# Recognition of an antibiotic biosynthesis monooxygenase by a helical minibinder

A phenylalanine presented its ring from a helix of the target, an antibiotic biosynthesis monooxygenase from Xanthomonadales. Around it lay nonpolar side chains, polar residues and backbone groups available for hydrogen bonding. A 73-residue minibinder faced this surface with two helices.

Target sequence: MSAGDAGIGLVVLYRWRLRPGAEDAFVQAWREITETLLRHGSFGSRLHRGDDGLWYGYAQWPDAATRAAATAAGAVDPALFARMSACIEASFPEIALAPVADLLRLPHNPTPG

Starting binder sequence: NLSPASAHRQRVMARLLREYDIADRMLEREERRQRRRGAPPGEDSELERRLKALLARISKRLHDQVFSSPADQ

In silico complex, binder last:
């Protein structure tokens, strides 16, 4: 299977250390930001708690231009960035990843009745 | 209790939010002025173009404060 079969041209990896006790608030702000970005061309993201004490975000986009446009358009309420920032003790440089191969499989989800 | 880096980030965030609000209000005023002058729809004045570009740059900076850039951390 070739790289980019799903139309994903850019992946971005984020890393954070959160203030103790701010985890729920962080997740809520992250969720609202992600929901906004999904309406503006994002292919979504996943948020993870690492066993190294950091939190990791994995975000997918069709390409860098789409990400740049969504970010620059002011699509996200600026107050959400402030709410998210209040939860962060340290933020680390993002890592841009070019997809090479994609063998991800989603778990089976039963059809709702 | 904020670390020095977190306190710095909070100050930067507050400054950027103020700058955003000012530029956004200026853009709204200029858009109303252009409508009163009968400017064609979809044809931005030079000031409108500059304010939109400024808002885009501020939005990027806000994004980077939480999604991290080496220059800001």
């Amino acid at each position: 299977m070739s790289a980019g079969d799903a139309g994903i041209g850019l992946v971005v990896l984020y890393r954070w250390r959160l203030r103790p006790g701010a985890e729920d608030a962080f997740v809520q702000a992250w969720r609202e930001i992600t929901e906004t970005l999904l309406r503006h061309g994002s292919f979504g993201s996943r948020l993870h708690r690492g066993d190294d004490g950091l939190w990791y975000g994995y975000a997918q986009w069709p390409d860098a231009a789409t990400r740049a446009a969504a970010t620059a358009a002011g699509a996200v309420d600026p107050a959400l960035f402030a709410r998210m920032s209040a939860c962060i003790e340290a933020s680390f440089p993002e890592i841009a990843l070019a997809p090479v191969a994609d063998l991800l499989r989603l778990p089976h989800n039963p059809t709702p009745g | 209790n904020l670390s020095p880096a977190s306190a710095h980030r909070q100050r930067v965030m507050a400054r950027l939010l103020r700058e955003y609000d000012i530029a956004d209000r200026m853009l709204e005023r200029e858009e109303r002025r252009q409508r009163r002058r009968g400017a064609p729809p979809g044809e931005d004045s030079e000031l409108e173009r500059r304010l939109k570009a400024l808002l885009a740059r501020i939005s990027k900076r806000l994004h980077d404060q939480v999604f991290s850039s080496p220059a800001d951390q």

All structures and outcomes described here were computed, and none was measured. Each mutant was compared with the baseline, the best design up to that point.

## Phenylalanine 67 to isoleucine

Set against the baseline, the phenylalanine 67 to isoleucine mutant was predicted to bind less well. On the binder's second helix, Phe67 had nestled among target Tyr14, Trp16, Ile33, Phe81 and Met84. Isoleucine lost Trp16 and Ile33, suggesting that a shorter, branched side chain could not fill this hydrophobic pocket.

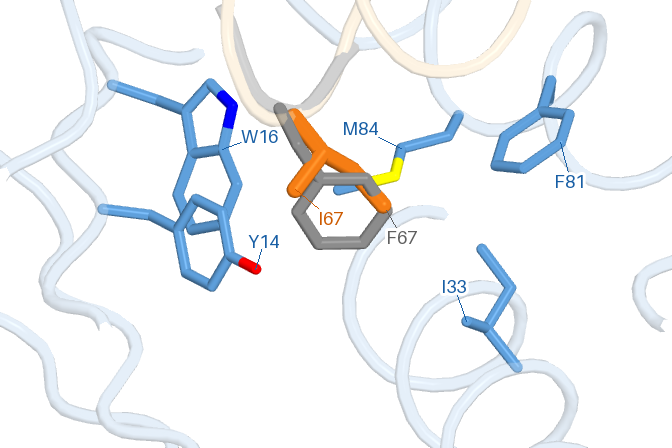
Binder phenylalanine 67 (gray, old) to isoleucine (orange, new), with target Tyr14, Trp16, Ile33, Phe81 and Met84 in blue. Throughout, dashed lines are the polar contacts of just the one model drawn; some don't hold up in repeat predictions, and the text doesn't count them.

## Phenylalanine 67 to glycine

The phenylalanine 67 to glycine mutant ranked below the baseline for predicted binding. Lacking a side chain, glycine only grazed target Tyr14, Ser91, Phe92 and Glu94. The ring's nonpolar contacts were gone, and a new contact between binder Lys60 and target Thr71 evidently did not compensate.

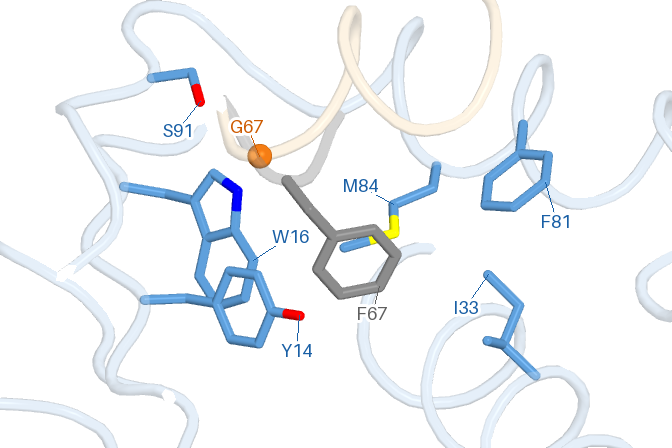
Binder phenylalanine 67 to glycine, with target Tyr14, Trp16, Ile33, Phe81, Met84 and Ser91.

## Leucine 62 to tyrosine

When leucine 62 was changed to tyrosine, modelled binding worsened. On the binder's second helix, Leu62 had rested against target Phe81, and tyrosine reached Pro78 as well. However, binder Arg9 lost its hydrogen bonds to target Ser85, while binder Ser3 gained one to target Glu89. The bulkier ring may have shifted how the helices sat.

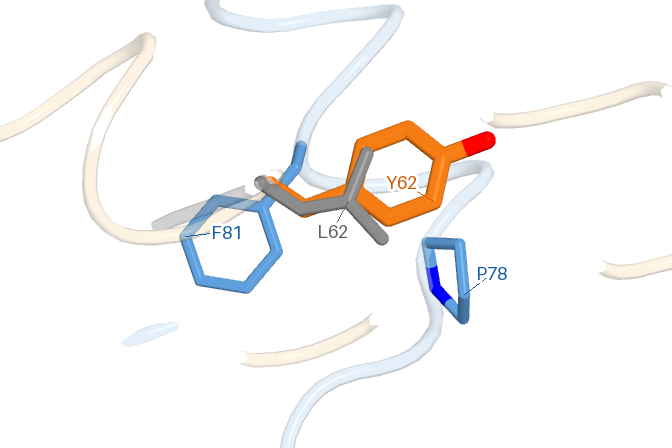
Binder leucine 62 to tyrosine, with target Pro78 and Phe81.

## Phenylalanine 67 to valine

Introducing phenylalanine 67 to valine lowered predicted binding. Of the target residues that had surrounded the binder's ring, valine retained only Tyr14. As with isoleucine, hydrophobic character seemed insufficient without the reach to go with it.

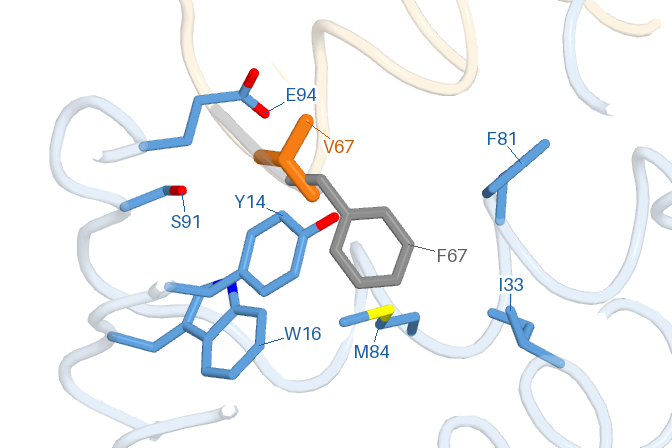
Binder phenylalanine 67 to valine, with target Tyr14, Trp16, Ile33, Phe81 and Met84 among the residues drawn.

## Phenylalanine 67 to glutamine

The phenylalanine 67 to glutamine mutant proved inferior to the baseline in computed binding. It could not be placed reliably on the target, so its contacts were unknown. Burying an amide is costly without hydrogen-bonding partners, which plausibly made glutamine a poor substitute in the largely nonpolar pocket.

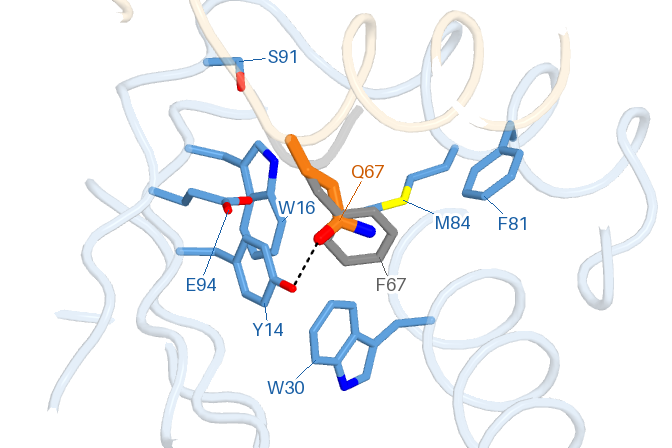
Binder phenylalanine 67 to glutamine, with target residues including Tyr14, Trp16, Trp30, Phe81 and Met84.

## Valine 66 to tyrosine

Benchmarked against the baseline, valine 66 to tyrosine ranked far lower for predicted binding. Binder Val66, on the second helix, had fitted against target Phe81, Met84, Ser85 and Ile88, while its backbone hydrogen-bonded to target Trp16 and Ser91. The mutant yielded no trustworthy arrangement. A large ring probably could not be accommodated in so enclosed a position.

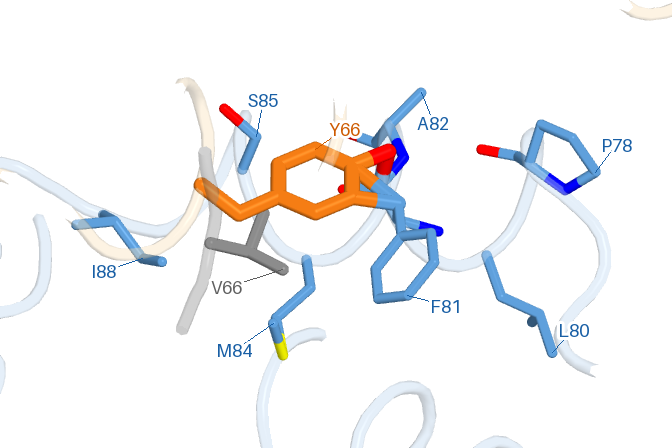
Binder valine 66 to tyrosine, with target residues including Phe81, Met84, Ser85 and Ile88.

## Valine 66 to glutamine

With valine 66 changed to glutamine, the binder was expected to bind far worse. Again, its position on the target was uncertain. Glutamine and tyrosine are both longer and more polar than valine, so either property could have upset the snug fit and the backbone hydrogen bonds beside it.

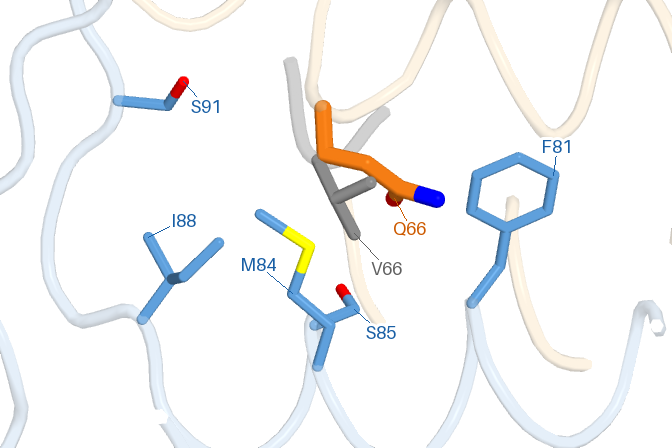
Binder valine 66 to glutamine, with target Phe81, Met84, Ser85, Ile88 and Ser91.

## Histidine 63 to proline

Introducing histidine 63 to proline weakened modelled binding. Binder His63 had lain against target Thr71 and Phe81, and proline kept only Phe81. Binder Arg9 also lost its hydrogen bonds to target Ser85. Proline offers less surface and lacks the backbone NH that a helix uses, so it may have both thinned the interface and distorted the second helix.

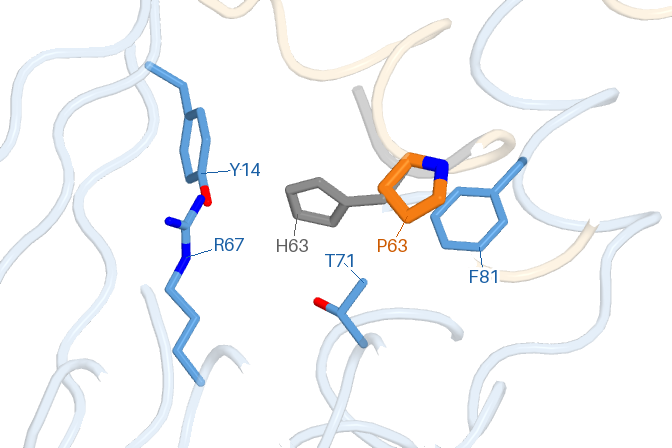
Binder histidine 63 to proline, with target Tyr14, Arg67, Thr71 and Phe81.

## Arginine 9 to histidine

The arginine 9 to histidine mutant was about level with the baseline in predicted binding and was not retained. From the binder's first helix, Arg9 had hydrogen-bonded to the target's Ser85 side chain and to the backbones of Ser85 and Ile88. Histidine preserved only the side-chain bond, suggesting that arginine's wider network was dispensable.

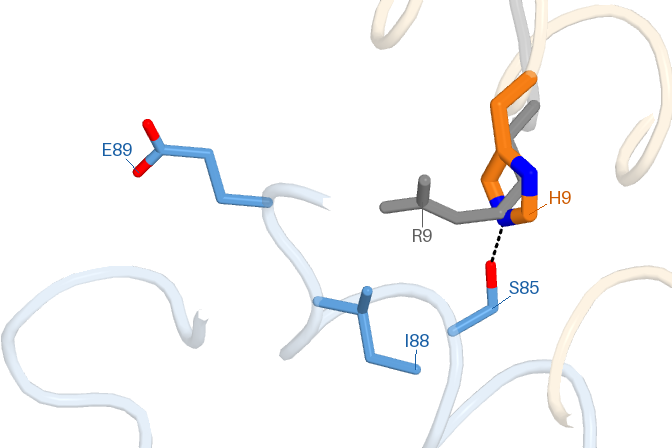
Binder arginine 9 to histidine, with target Ser85, Ile88 and Glu89.

## Tyrosine 20 to aspartate

Tyrosine 20 to aspartate ranked beneath the baseline for computed binding. Binder Tyr20, on the first helix, had covered target Pro78, which the short, charged aspartate scarcely reached. Binder Val66 also lost contact with target Ser85 and Ile88. New hydrogen bonds from binder Ser3 and Ser6 to target Glu89 apparently could not replace the lost packing.

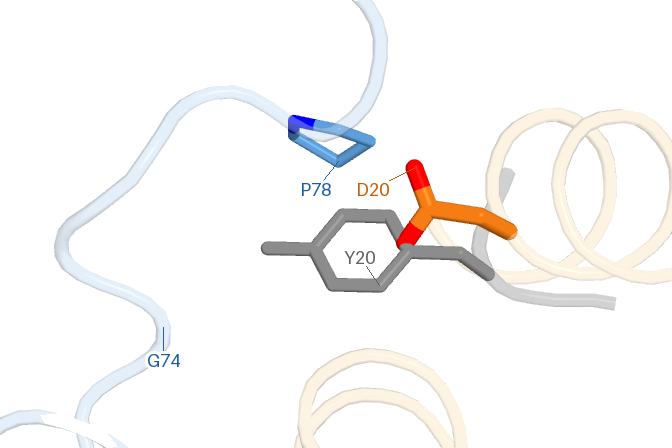
Binder tyrosine 20 to aspartate, with target Gly74 and Pro78.

## Phenylalanine 67 to tryptophan

When phenylalanine 67 became tryptophan, predicted binding declined. The larger ring kept target Tyr14, Trp16, Ile33 and Met84 and reached Trp30, but left Phe81. The backbone hydrogen bond from binder Val66 to target Ser91 also disappeared. The pocket seemed to select for shape, since extra aromatic surface brought no advantage.

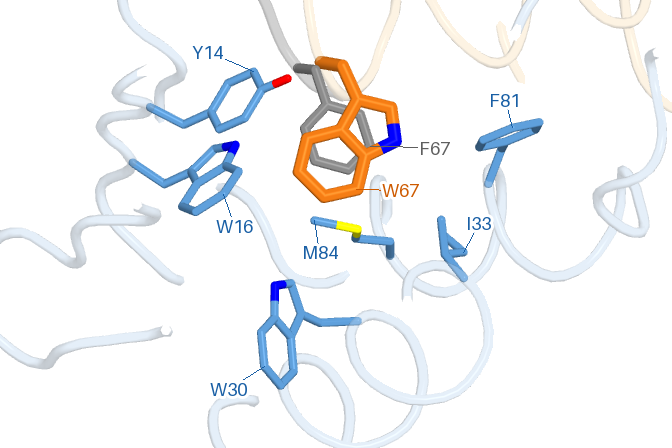
Binder phenylalanine 67 to tryptophan, with target Tyr14, Trp16, Trp30, Ile33, Phe81 and Met84.

## Histidine 63 to phenylalanine

The histidine 63 to phenylalanine mutant was superior in predicted binding and became the baseline. Binder Phe63 touched the same target residues, Thr71 and Phe81, but a nonpolar ring probably cost less to bury there than imidazole. The gain came even though binder Phe67 parted from target Phe81 and binder Val66 lost its bond to target Ser91. Those losses alone were therefore unlikely to explain the tryptophan result.

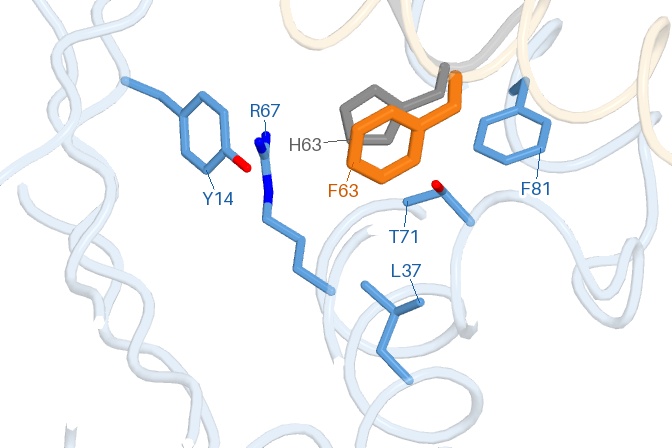
Binder histidine 63 to phenylalanine, with target Tyr14, Leu37, Arg67, Thr71 and Phe81.

## Methionine 13 to tryptophan

Against the new baseline, methionine 13 to tryptophan ranked far lower for modelled binding. Met13 had extended from the binder's first helix onto target Phe81, Ala82 and Ser85. No dependable model of the mutant complex emerged. The rigid indole may have been too bulky for a space that flexible methionine could adapt to.

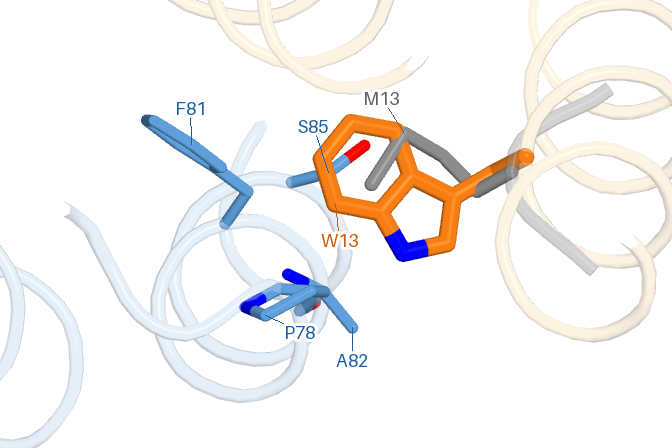
Binder methionine 13 to tryptophan, with target Pro78, Phe81, Ala82 and Ser85.

## Phenylalanine 67 to leucine

With phenylalanine 67 changed to leucine, the binder was predicted to bind far worse. Leucine kept target Tyr14 and Met84 and gained Trp30, but gave up Trp16 and Ile33, again suggesting a poor match to the pocket. The contacts did not explain why the penalty exceeded that for isoleucine, which had been tested on a different baseline.

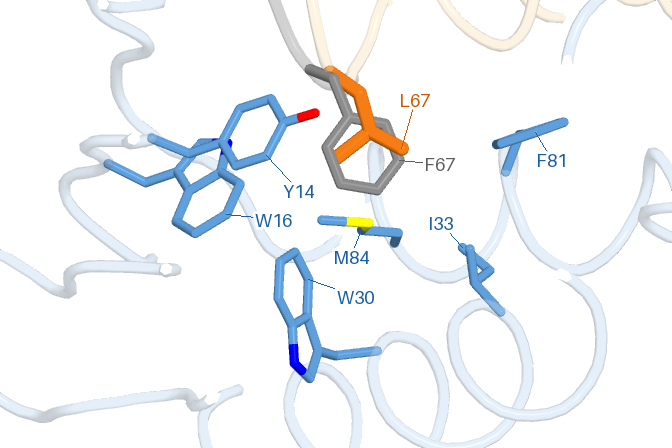
Binder phenylalanine 67 to leucine, with target Tyr14, Trp16, Trp30, Ile33, Phe81 and Met84.

## Serine 59 to asparagine

Introducing serine 59 to asparagine raised predicted binding, and the mutation was carried forward with Phe63. On the binder's second helix, Ser59 had only brushed target Thr71, Gly74 and Phe81. Asparagine lay against target Gly74 and hydrogen-bonded to the backbones of Gly74 and Val76. Its longer side chain apparently brought an amide within reach of this loop, where backbone groups are not tied up in a helix.

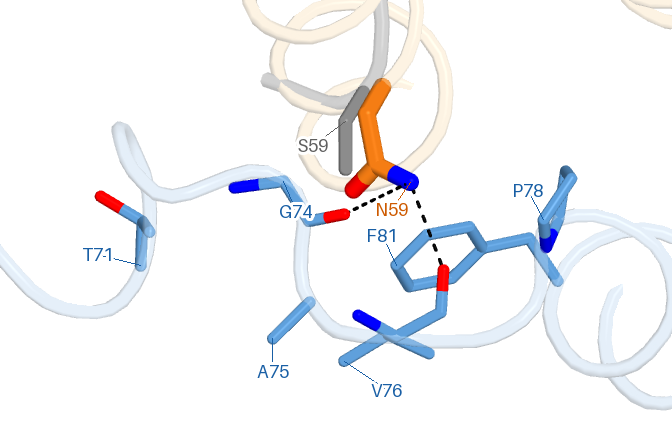
Binder serine 59 to asparagine, with target Thr71, Gly74, Ala75, Val76, Pro78 and Phe81.

## Serine 6 to alanine

The serine 6 to alanine mutant surpassed the baseline in computed binding and replaced it. Binder Ser6 had hydrogen-bonded to the backbone of target Ile88, whereas alanine made only glancing contact with Ile88 and Glu89. Binder Gln10 also lost its bond to the backbone of target Ser85. The contacts did not account for the gain, though alanine's preference for helices may have steadied the start of the first helix.

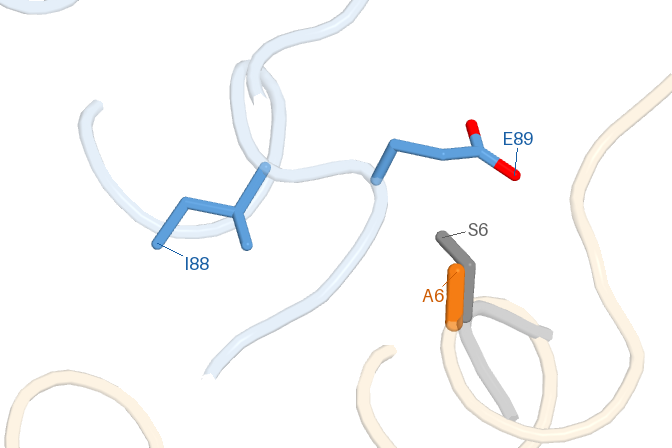
Binder serine 6 to alanine, with target Ile88 and Glu89.

## Leucine 62 to lysine

Leucine 62 to lysine ranked far below the baseline for predicted binding. In this baseline, binder Leu62 touched target Pro78 as well as Phe81, and lysine kept only Phe81. Binder Arg9 and Gln10 lost their hydrogen bonds to target Ser85, while binder Ala56 and Asn59 gained contact with target Ala72. As with tyrosine, a longer, more polar side chain appeared to unsettle the binder's placement.

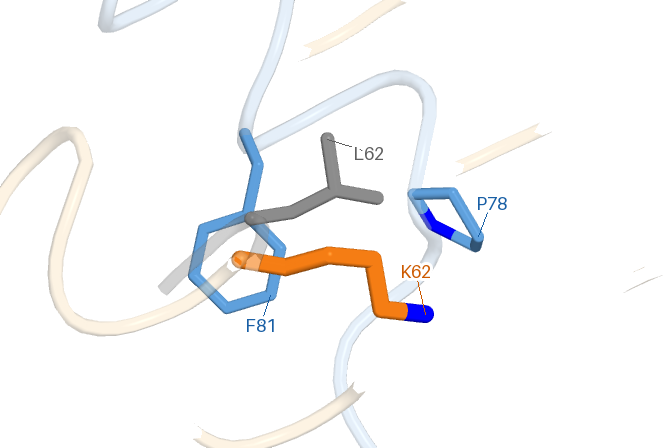
Binder leucine 62 to lysine, with target Pro78 and Phe81.

## What the target favored

The best design combined histidine 63 to phenylalanine, serine 59 to asparagine and serine 6 to alanine. It was predicted to bind far better than the starting design, and its interface was modelled with confidence.

Final binder sequence: NLSPAAAHRQRVMARLLREYDIADRMLEREERRQRRRGAPPGEDSELERRLKALLARINKRLFDQVFSSPADQ

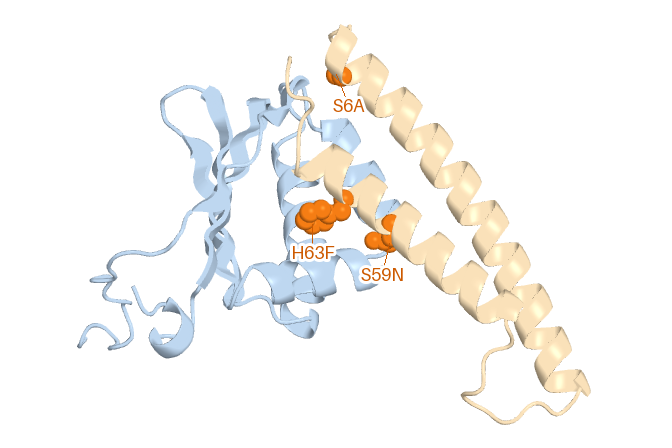
The final complex, with the target in pale blue, the binder in pale orange and the side chains that differ from the start as orange spheres.

The predictions favored a closely fitted nonpolar cluster around target Phe81. At binder position 67, phenylalanine suited the pocket formed by target Tyr14, Trp16, Ile33, Phe81 and Met84 better than any smaller, polar or larger replacement tried. Beside it, the models preferred compact valine at binder position 66, leucine at 62 and a nonpolar aromatic ring at 63. On the binder's first helix, they favored flexible methionine at 13 and tyrosine at 20, covering target Pro78.

Polar contacts were rewarded selectively. Asparagine at binder position 59 suited the backbone of the target's Gly74 to Val76 loop, whereas position 9 tolerated histidine and position 6 did better with alanine despite losing a hydrogen bond. The predictions argued against added bulk at binder positions 13, 62, 66 and 67, polar or charged replacements within the nonpolar cluster, aspartate at 20 and proline at 63.